The target is a tetratricopeptide repeat protein from Maritalea.

Target sequence: MKFIEKFNSSIRHLNKTDAFAFVDACAEQGDFPPERLGVYRFYVANRFDDYELARQIEQEYHKTYPDQFRRRYLSGGVAIALGNYVEAENHFLKLINYEEETGKFFSIDNALLFLAYIYKIRGDHELVKSTIGRIGDKTVSTWGTGDIPDLSLRDIAEYD

Starting binder: MIEELKEILEKLENGEVKSQEELEKVAMEAISILEESPTKEVVEVAFKILKKMKELIESPQVKMLYNILESIIEDYMDKLDN

In silico complex, binder last:
């Protein structure tokens, strides 16, 4: 049985401690590439709403891989869940700048959507308008972390 | 491996994947293929699968698998661009 099938089945029934032990044991057995451990541990923490632990996992990633900006999408989402809006803004701006500089657009519209959400919470109406104006894909949507609702461009424009 | 992934994409494009349980299997198969054979072509097809799945997702379990698939695609996106 492939790891992801075991993970999907097990995460439904395990508590947080046992879920981490499961993932760590699978890593020791070679069930997935070693560099993937941080991703699976992040999603265990996120599954159990332990966003401070998820944030710590992301901090270790950024120490190890300071030039890997795509992961900042996950880091920004966790920062929003913790109410760390300055930190979240920083993550999304670095990711957006990276994608603009490289021309390799993967997450930029999703990151702009989260950034507009942060600016709406801040009450900066003009910055919300300018940020959503940069979004090319008007059908953009993304999933929030924690109690943050799923977001769409329409939701940001009408969200109160 | 790539042929299996293209079959998954075709099913999604044709509306042949109709339940959240089928989407779970689609996501897990895509993740497994990507982790075993992360070639540029596999990553590109996986990205198309990700976009198509997004339109169909309803359950929390599929959302988790979607997010994992997205993370893995993102990790490989720059590594394979040369």
């Amino acid at each position: 049985m492939k790891f992801i099938e075991k993970f999907n089945s097990s995460i439904r029934h395990l508590n947080k401690t046992d879920a981490f032990a499961f993932v760590d044991a699978c890593a020791e057995q070679g069930d997935f590439p070693p560099e993937r451990l941080g991703v699976y541990r992040f999603y265990v923490a996120n599954r159990f709403d332990d966003y401070e632990l998820a944030r710590q996992i992301e901090q270790e990633y950024h120490k190890t891989y300071p030039d890997q900006f795509r992961r900042r999408y996950l880091s920004g989402g966790v920062a929003i869940a913790l109410g760390n809006y300055v930190e979240a803004e920083n993550h999304f701006l670095k990711l957006i700048n990276y994608e603009e500089e490289t021309g390799k657009f993967f997450s930029i519209d999703n990151a702009l959507l989260f950034l507009a959400y942060i600016y709406k919470i801040r009450g900066d109406h003009e910055l919300v308008k300018s940020t959503i104006g940069r979004i090319g894909d008007k059908t953009v949507s993304t999933w929030g972390t924690g109690d943050i609702p799923d977001l769409s461009l329409r939701d940001i424009a009408e969200y109160d | 491996m790539i042929e299996e992934l293209k079959e998954i994409l075709e099913k999604l494009e044709n509306g042949e994947v109709k339940s959240q349980e089928e989407l779970e299997k689609v996501a897990m198969e895509a993740i497994s293929i990507l982790e075993e054979s992360p070639t540029k072509e596999v990553v590109e097809v996986a990205f198309k699968i990700l976009k198509k799945m997004k339109e169909l997702i309803e359950s929390p379990q599929v959302k988790m698998l979607y997010n994992i698939l997205e993370s893995i695609i993102e990790d490989y996106m720059d590594k394979l661009d040369n």

All structures and outcomes here are predictions, with no experiment behind them.

The first candidate changes binder leucine 65 to arginine and glutamate 74 to tyrosine, and is predicted to be deleterious. Arg65 gives up leucine's packing against target Ile4 and brings a positive charge near target Arg12, probably a poor exchange. Tyr74 reaches target Phe106 but drops a hydrogen bond to Ser107. The starting design remains the parent, our best so far.

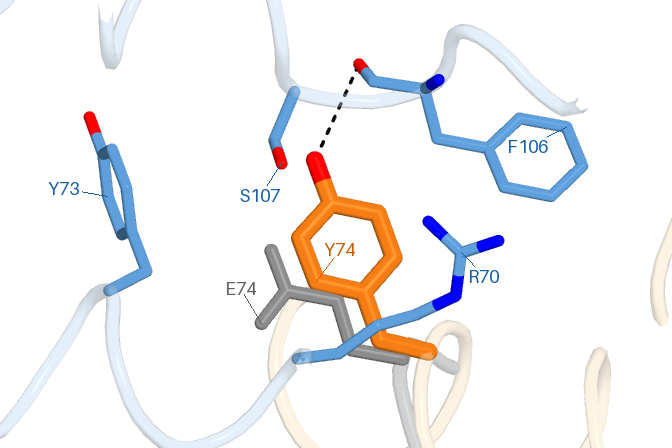
Glutamate 74 to tyrosine, with the old side chain gray, the new one orange, and target Arg70, Tyr73, Phe106 and Ser107 blue. Throughout, dashed lines are the polar contacts of just the one model drawn; only those that persist from model to model count as bonds in the text.

Next, serine 32 to glutamate comes with aspartate 78 to glutamate, a pair predicted to be beneficial. In the binder's second helix, Glu32 extends beyond target Lys2 to Ile4 and Glu5, despite the latter's like charge. In the fourth, Glu78 keeps the hydrogen bond to target Tyr98 and moves its salt bridge from Arg70 to Lys104. Longer reach may help at either site, and both mutations enter the parent.

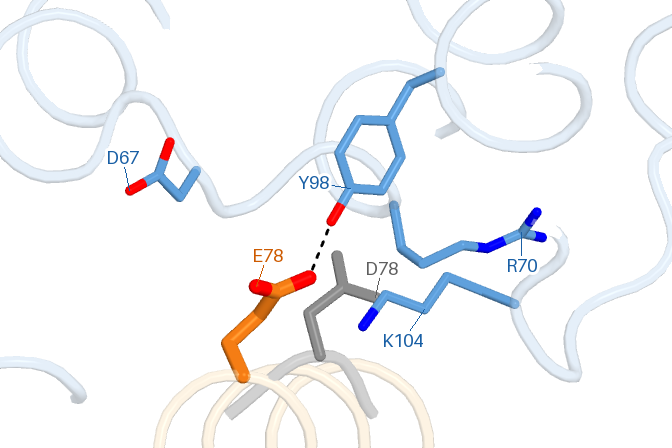
Aspartate 78 to glutamate, near target Arg70, Tyr98 and Lys104.

Changing isoleucine 68 to valine is predicted to be deleterious. This fourth-helix isoleucine rests against target Tyr40 and Tyr43, whereas valine reaches only Tyr43. The aromatic patch seems to need the larger hydrophobic side chain, and isoleucine stays.

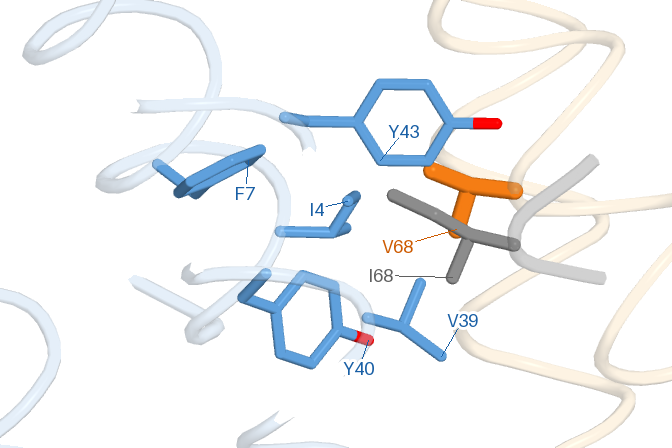
Isoleucine 68 to valine, among target Ile4, Phe7, Tyr40 and Tyr43.

For methionine 28 to tyrosine with tyrosine 66 to phenylalanine, the predicted effect is strongly deleterious. Tyr28 retains methionine's neighbors, target Ile4, Glu5 and Asn8, and hydrogen-bonds to Asn8. Phe66 keeps target Trp143 and adds Phe106. Those contacts hardly explain the drop, but binder Glu24 loses its salt bridge to target Arg12, so a rigid ring may be unsettling the second helix.

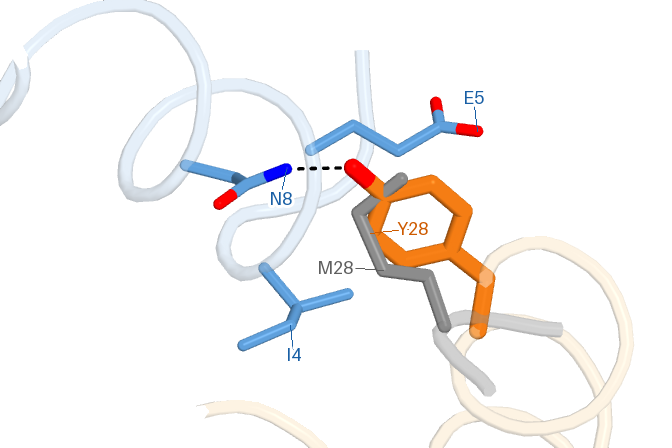
Methionine 28 to tyrosine, against target Ile4, Glu5 and Asn8.

A candidate combining methionine 28 to alanine, leucine 65 to alanine and glutamate 78 to lysine is predicted to be severely deleterious. No reliable complex emerges, so we reason from the parent. The alanines would strip packing from target Ile4 and Asn8, and the lysine would put a like charge beside target Lys104.

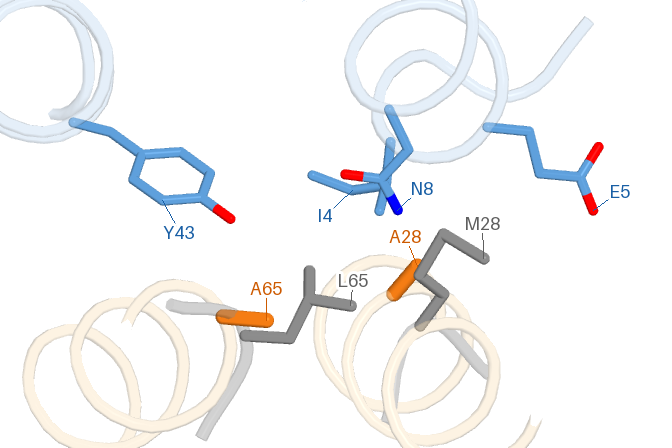
Methionine 28 and leucine 65 to alanine, with target Ile4, Glu5, Asn8 and Tyr43.

Glutamate 74 to phenylalanine and tyrosine 76 to glutamate are together predicted to be neutral. Phe74 trades hydrogen bonds with the target backbone for added packing on target Tyr73 and Ser107. Glu76 forms a salt bridge with target Arg36, which tyrosine only grazed. Gains and losses may cancel, and the parent is unchanged.

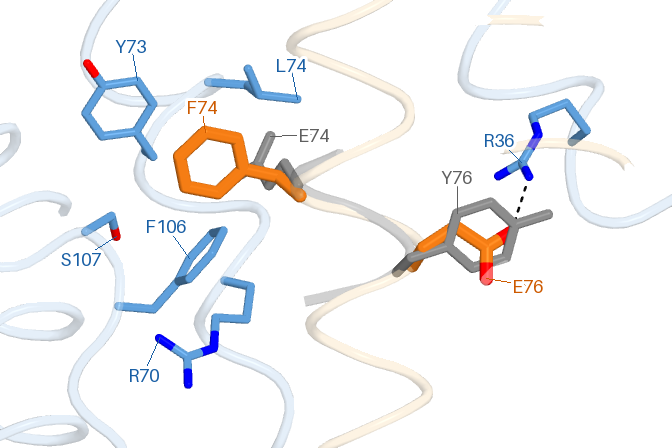
Glutamate 74 to phenylalanine and tyrosine 76 to glutamate near target Arg36, Arg70 and Phe106, with the parent overlaid on the new pose.

Now take isoleucine 68 to arginine with aspartate 75 to alanine, predicted to be strongly deleterious. The binder cannot be placed with confidence. Arginine would push a charge into the patch at target Tyr40 and Tyr43, while alanine would remove a salt bridge to target Arg36. Either could be responsible.

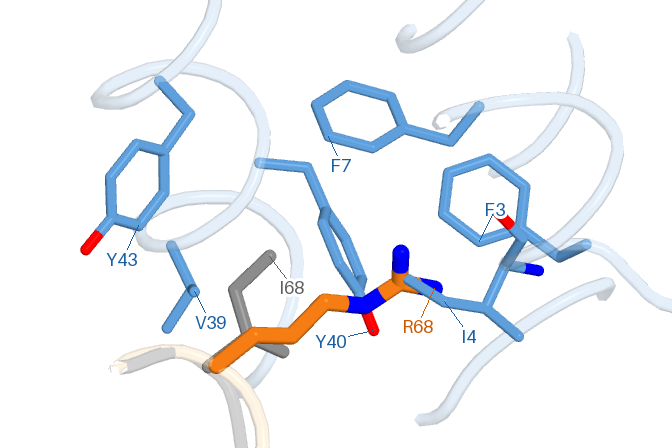
Isoleucine 68 to arginine, overlaid on the parent's pose beside target Phe7, Tyr40 and Tyr43.

On its own, serine 71 to threonine is predicted to be beneficial. Midway along the fourth helix, serine makes only glancing contact, whereas threonine packs against target Arg71 and hydrogen-bonds to it. The added methyl group plausibly fills spare room while preserving a hydroxyl. This candidate becomes the parent.

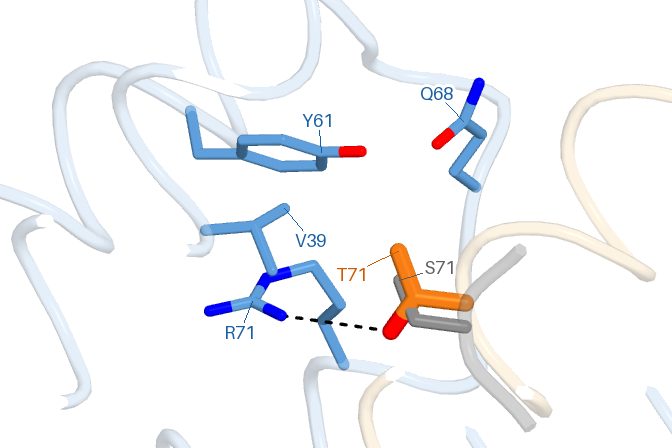
Serine 71 to threonine, facing target Val39, Tyr61, Gln68 and Arg71.

The prediction for methionine 64 to phenylalanine is neutral. Both side chains lie against target Phe7, Ile11 and Tyr43, and the ring exchanges Asn8 for Arg47. The site appears to accept either large hydrophobic residue. The parent keeps methionine.

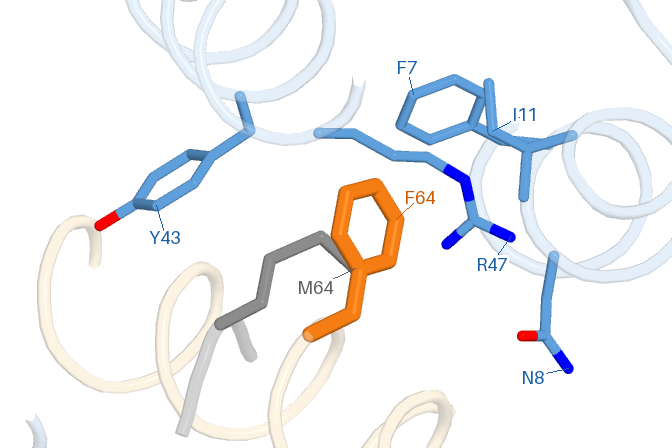
Methionine 64 to phenylalanine, amid target Phe7, Ile11, Tyr43 and Arg47.

Tyrosine 66 to phenylalanine, this time alone, is predicted to be neutral and is not kept. Either ring leans on target Trp143, so the hydroxyl seems dispensable. That points to binder Tyr28 as the likelier problem in the earlier pairing, although the parent has since changed.

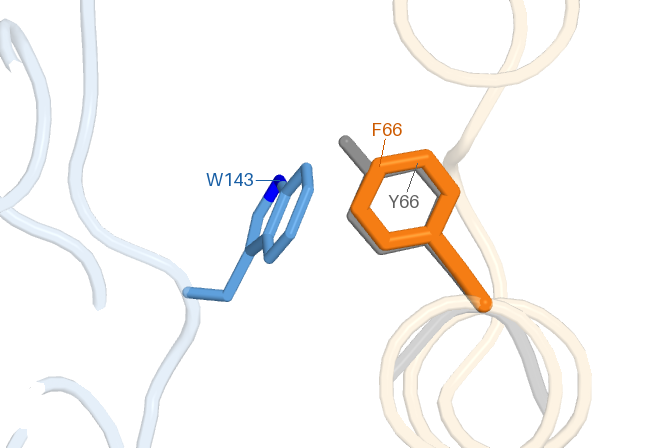
Tyrosine 66 to phenylalanine, beside target Trp143.

With isoleucine 72 to glutamine, the candidate is predicted to be strongly deleterious. Both residues touch target Arg36, so the local contacts do not explain it. Elsewhere, binder Met64 loses target Tyr43 amid other rearrangements. Perhaps a hydrophobic side chain here helps seat the fourth helix.

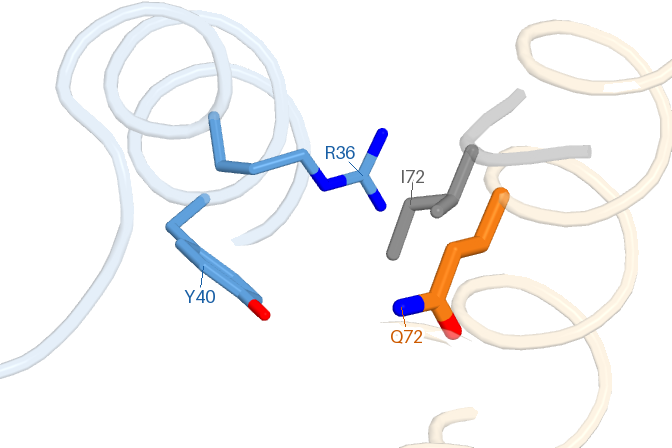
Isoleucine 72 to glutamine, near target Arg36 and Tyr40.

Pairing glutamate 74 to lysine with aspartate 75 to glutamate gives a neutral prediction. Lys74 still touches target Arg70 and hydrogen-bonds to Ser107 instead of the target backbone. Glu75 preserves the salt bridge to target Arg36 and adds one to Arg71. Position 74 looks tolerant, though compensation is possible. Neither mutation is carried forward.

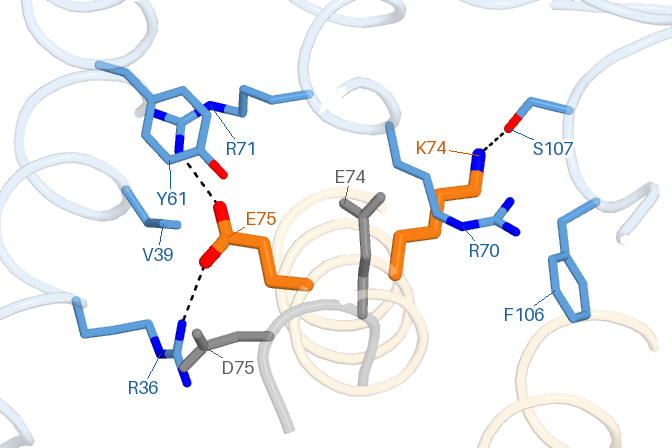
Glutamate 74 to lysine and aspartate 75 to glutamate, with target Arg36, Arg70, Arg71 and Ser107.

Glutamate 32 to glutamine, asparagine 67 to histidine and isoleucine 68 to glutamate are jointly predicted to be severely deleterious. There is no trustworthy structure to inspect. In the parent, these positions meet target Lys2 and Ile4, Leu74, and Tyr40 and Tyr43, respectively. Burying a charge at position 68 is a plausible cause, but it is not isolated.

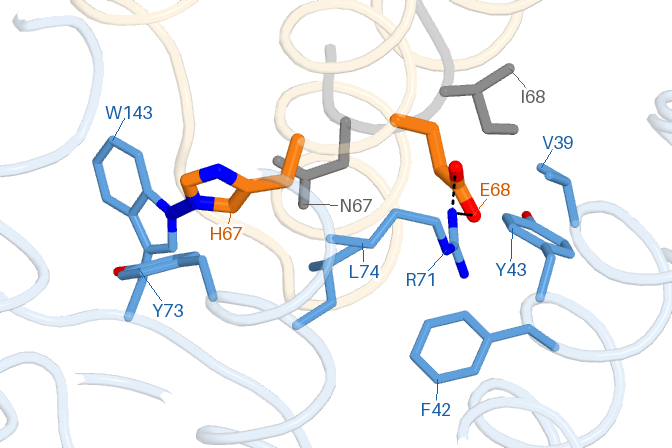
Isoleucine 68 to glutamate and asparagine 67 to histidine, near target Val39, Tyr43 and Leu74.

Another candidate carries methionine 28 to tyrosine, isoleucine 68 to asparagine and glutamate 78 to arginine, and is predicted to be strongly deleterious. Its placement is uncertain. Asparagine would put a polar group against target Tyr40 and Tyr43, tyrosine might crowd target Ile4 and Asn8, and arginine replaces the acid that hydrogen-bonds to target Tyr98.

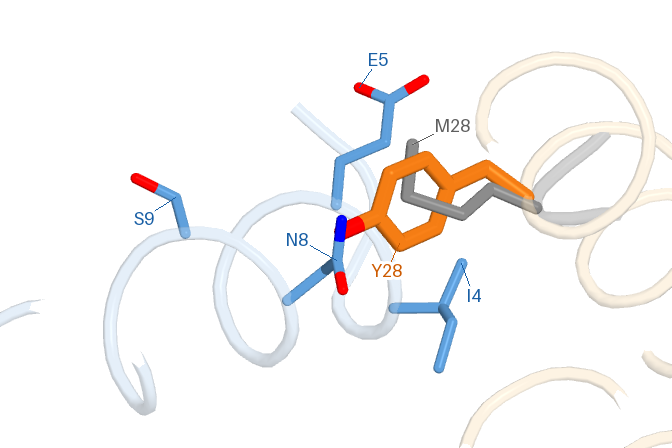
Methionine 28 to tyrosine, superimposed on the parent's pose by target Ile4, Glu5, Asn8 and Ser9.

Mutating glutamate 24 to valine and glutamate 35 to glutamine is predicted to be highly deleterious. The second helix loses its salt bridges to target Arg12 and Arg36, along with a hydrogen bond to Asn8, and the binder shifts. These acids probably help hold it in register, although we cannot separate their roles.

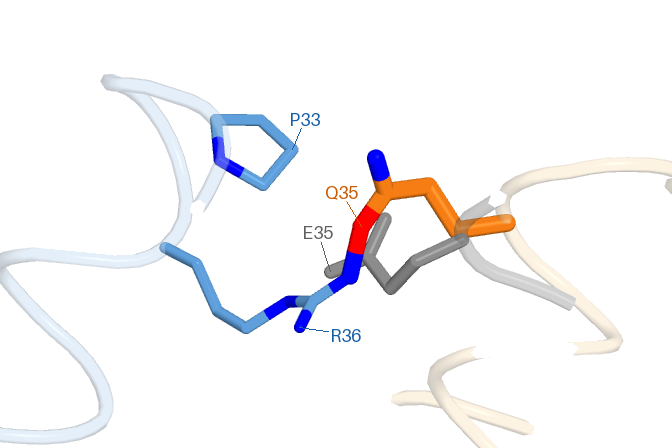
Glutamate 35 to glutamine, next to target Pro33 and Arg36.

Lysine 63 to arginine, methionine 64 to phenylalanine and glutamate 70 to tryptophan make a combination predicted to be beneficial. Arg63 stays on target Trp143 but loses the salt bridge to Asp150, and Phe64 again reaches target Arg47. Trp70 gives up a salt bridge to target Arg70 and spreads across Tyr73, Phe106, Ser107 and Asn110. Since Phe64 alone is neutral, this broad packing is an attractive explanation, though no candidate isolates it. All three mutations are kept.

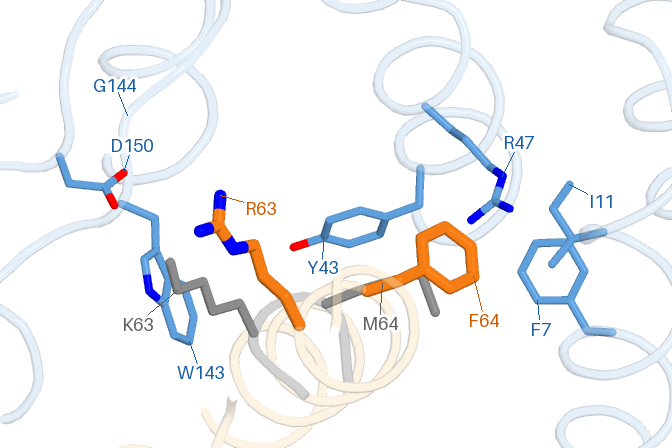
Methionine 64 to phenylalanine and lysine 63 to arginine, with target Phe7, Tyr43, Arg47, Trp143 and Asp150.

That candidate is the best overall, predicted to be far better than the start. It carries Glu32, Arg63, Phe64, Trp70, Thr71 and Glu78.

Final binder: MIEELKEILEKLENGEVKSQEELEKVAMEAIEILEESPTKEVVEVAFKILKKMKELIESPQVRFLYNILWTIIEDYMEKLDN

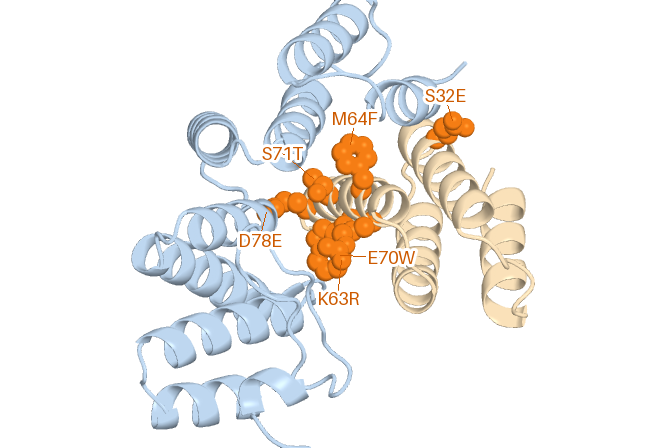
The final complex, with the target pale blue, the binder pale orange and the mutated side chains as orange spheres.

So what does this target want? The predictions favor a hydrophobic center on the binder's fourth helix: methionine or phenylalanine at 64 and isoleucine at 68 against target Phe7 and Tyr43, with isoleucine at 72 beside target Arg36. Binder Met28 and Leu65 cover target Ile4 and Asn8. Threonine is preferred to serine at 71, though its hydrogen-bond partner changes to target Tyr43 in the final model. Tyrosine or phenylalanine at 66 suits target Trp143, and tryptophan at 70 appears to suit the surface around target Phe106.

Around that center, the predictions favor acids at binder positions 24, 35, 75 and 78, facing target Arg12, Arg36 and the region around Arg70, while position 74 seems permissive. They argue against shrinking Ile68 or putting glutamine at 72. On evidence from combined mutations, they also discourage polar or charged residues at 68, tyrosine or alanine at 28, positive charges at 65 or 78, and removing the acids at 24 and 35 together.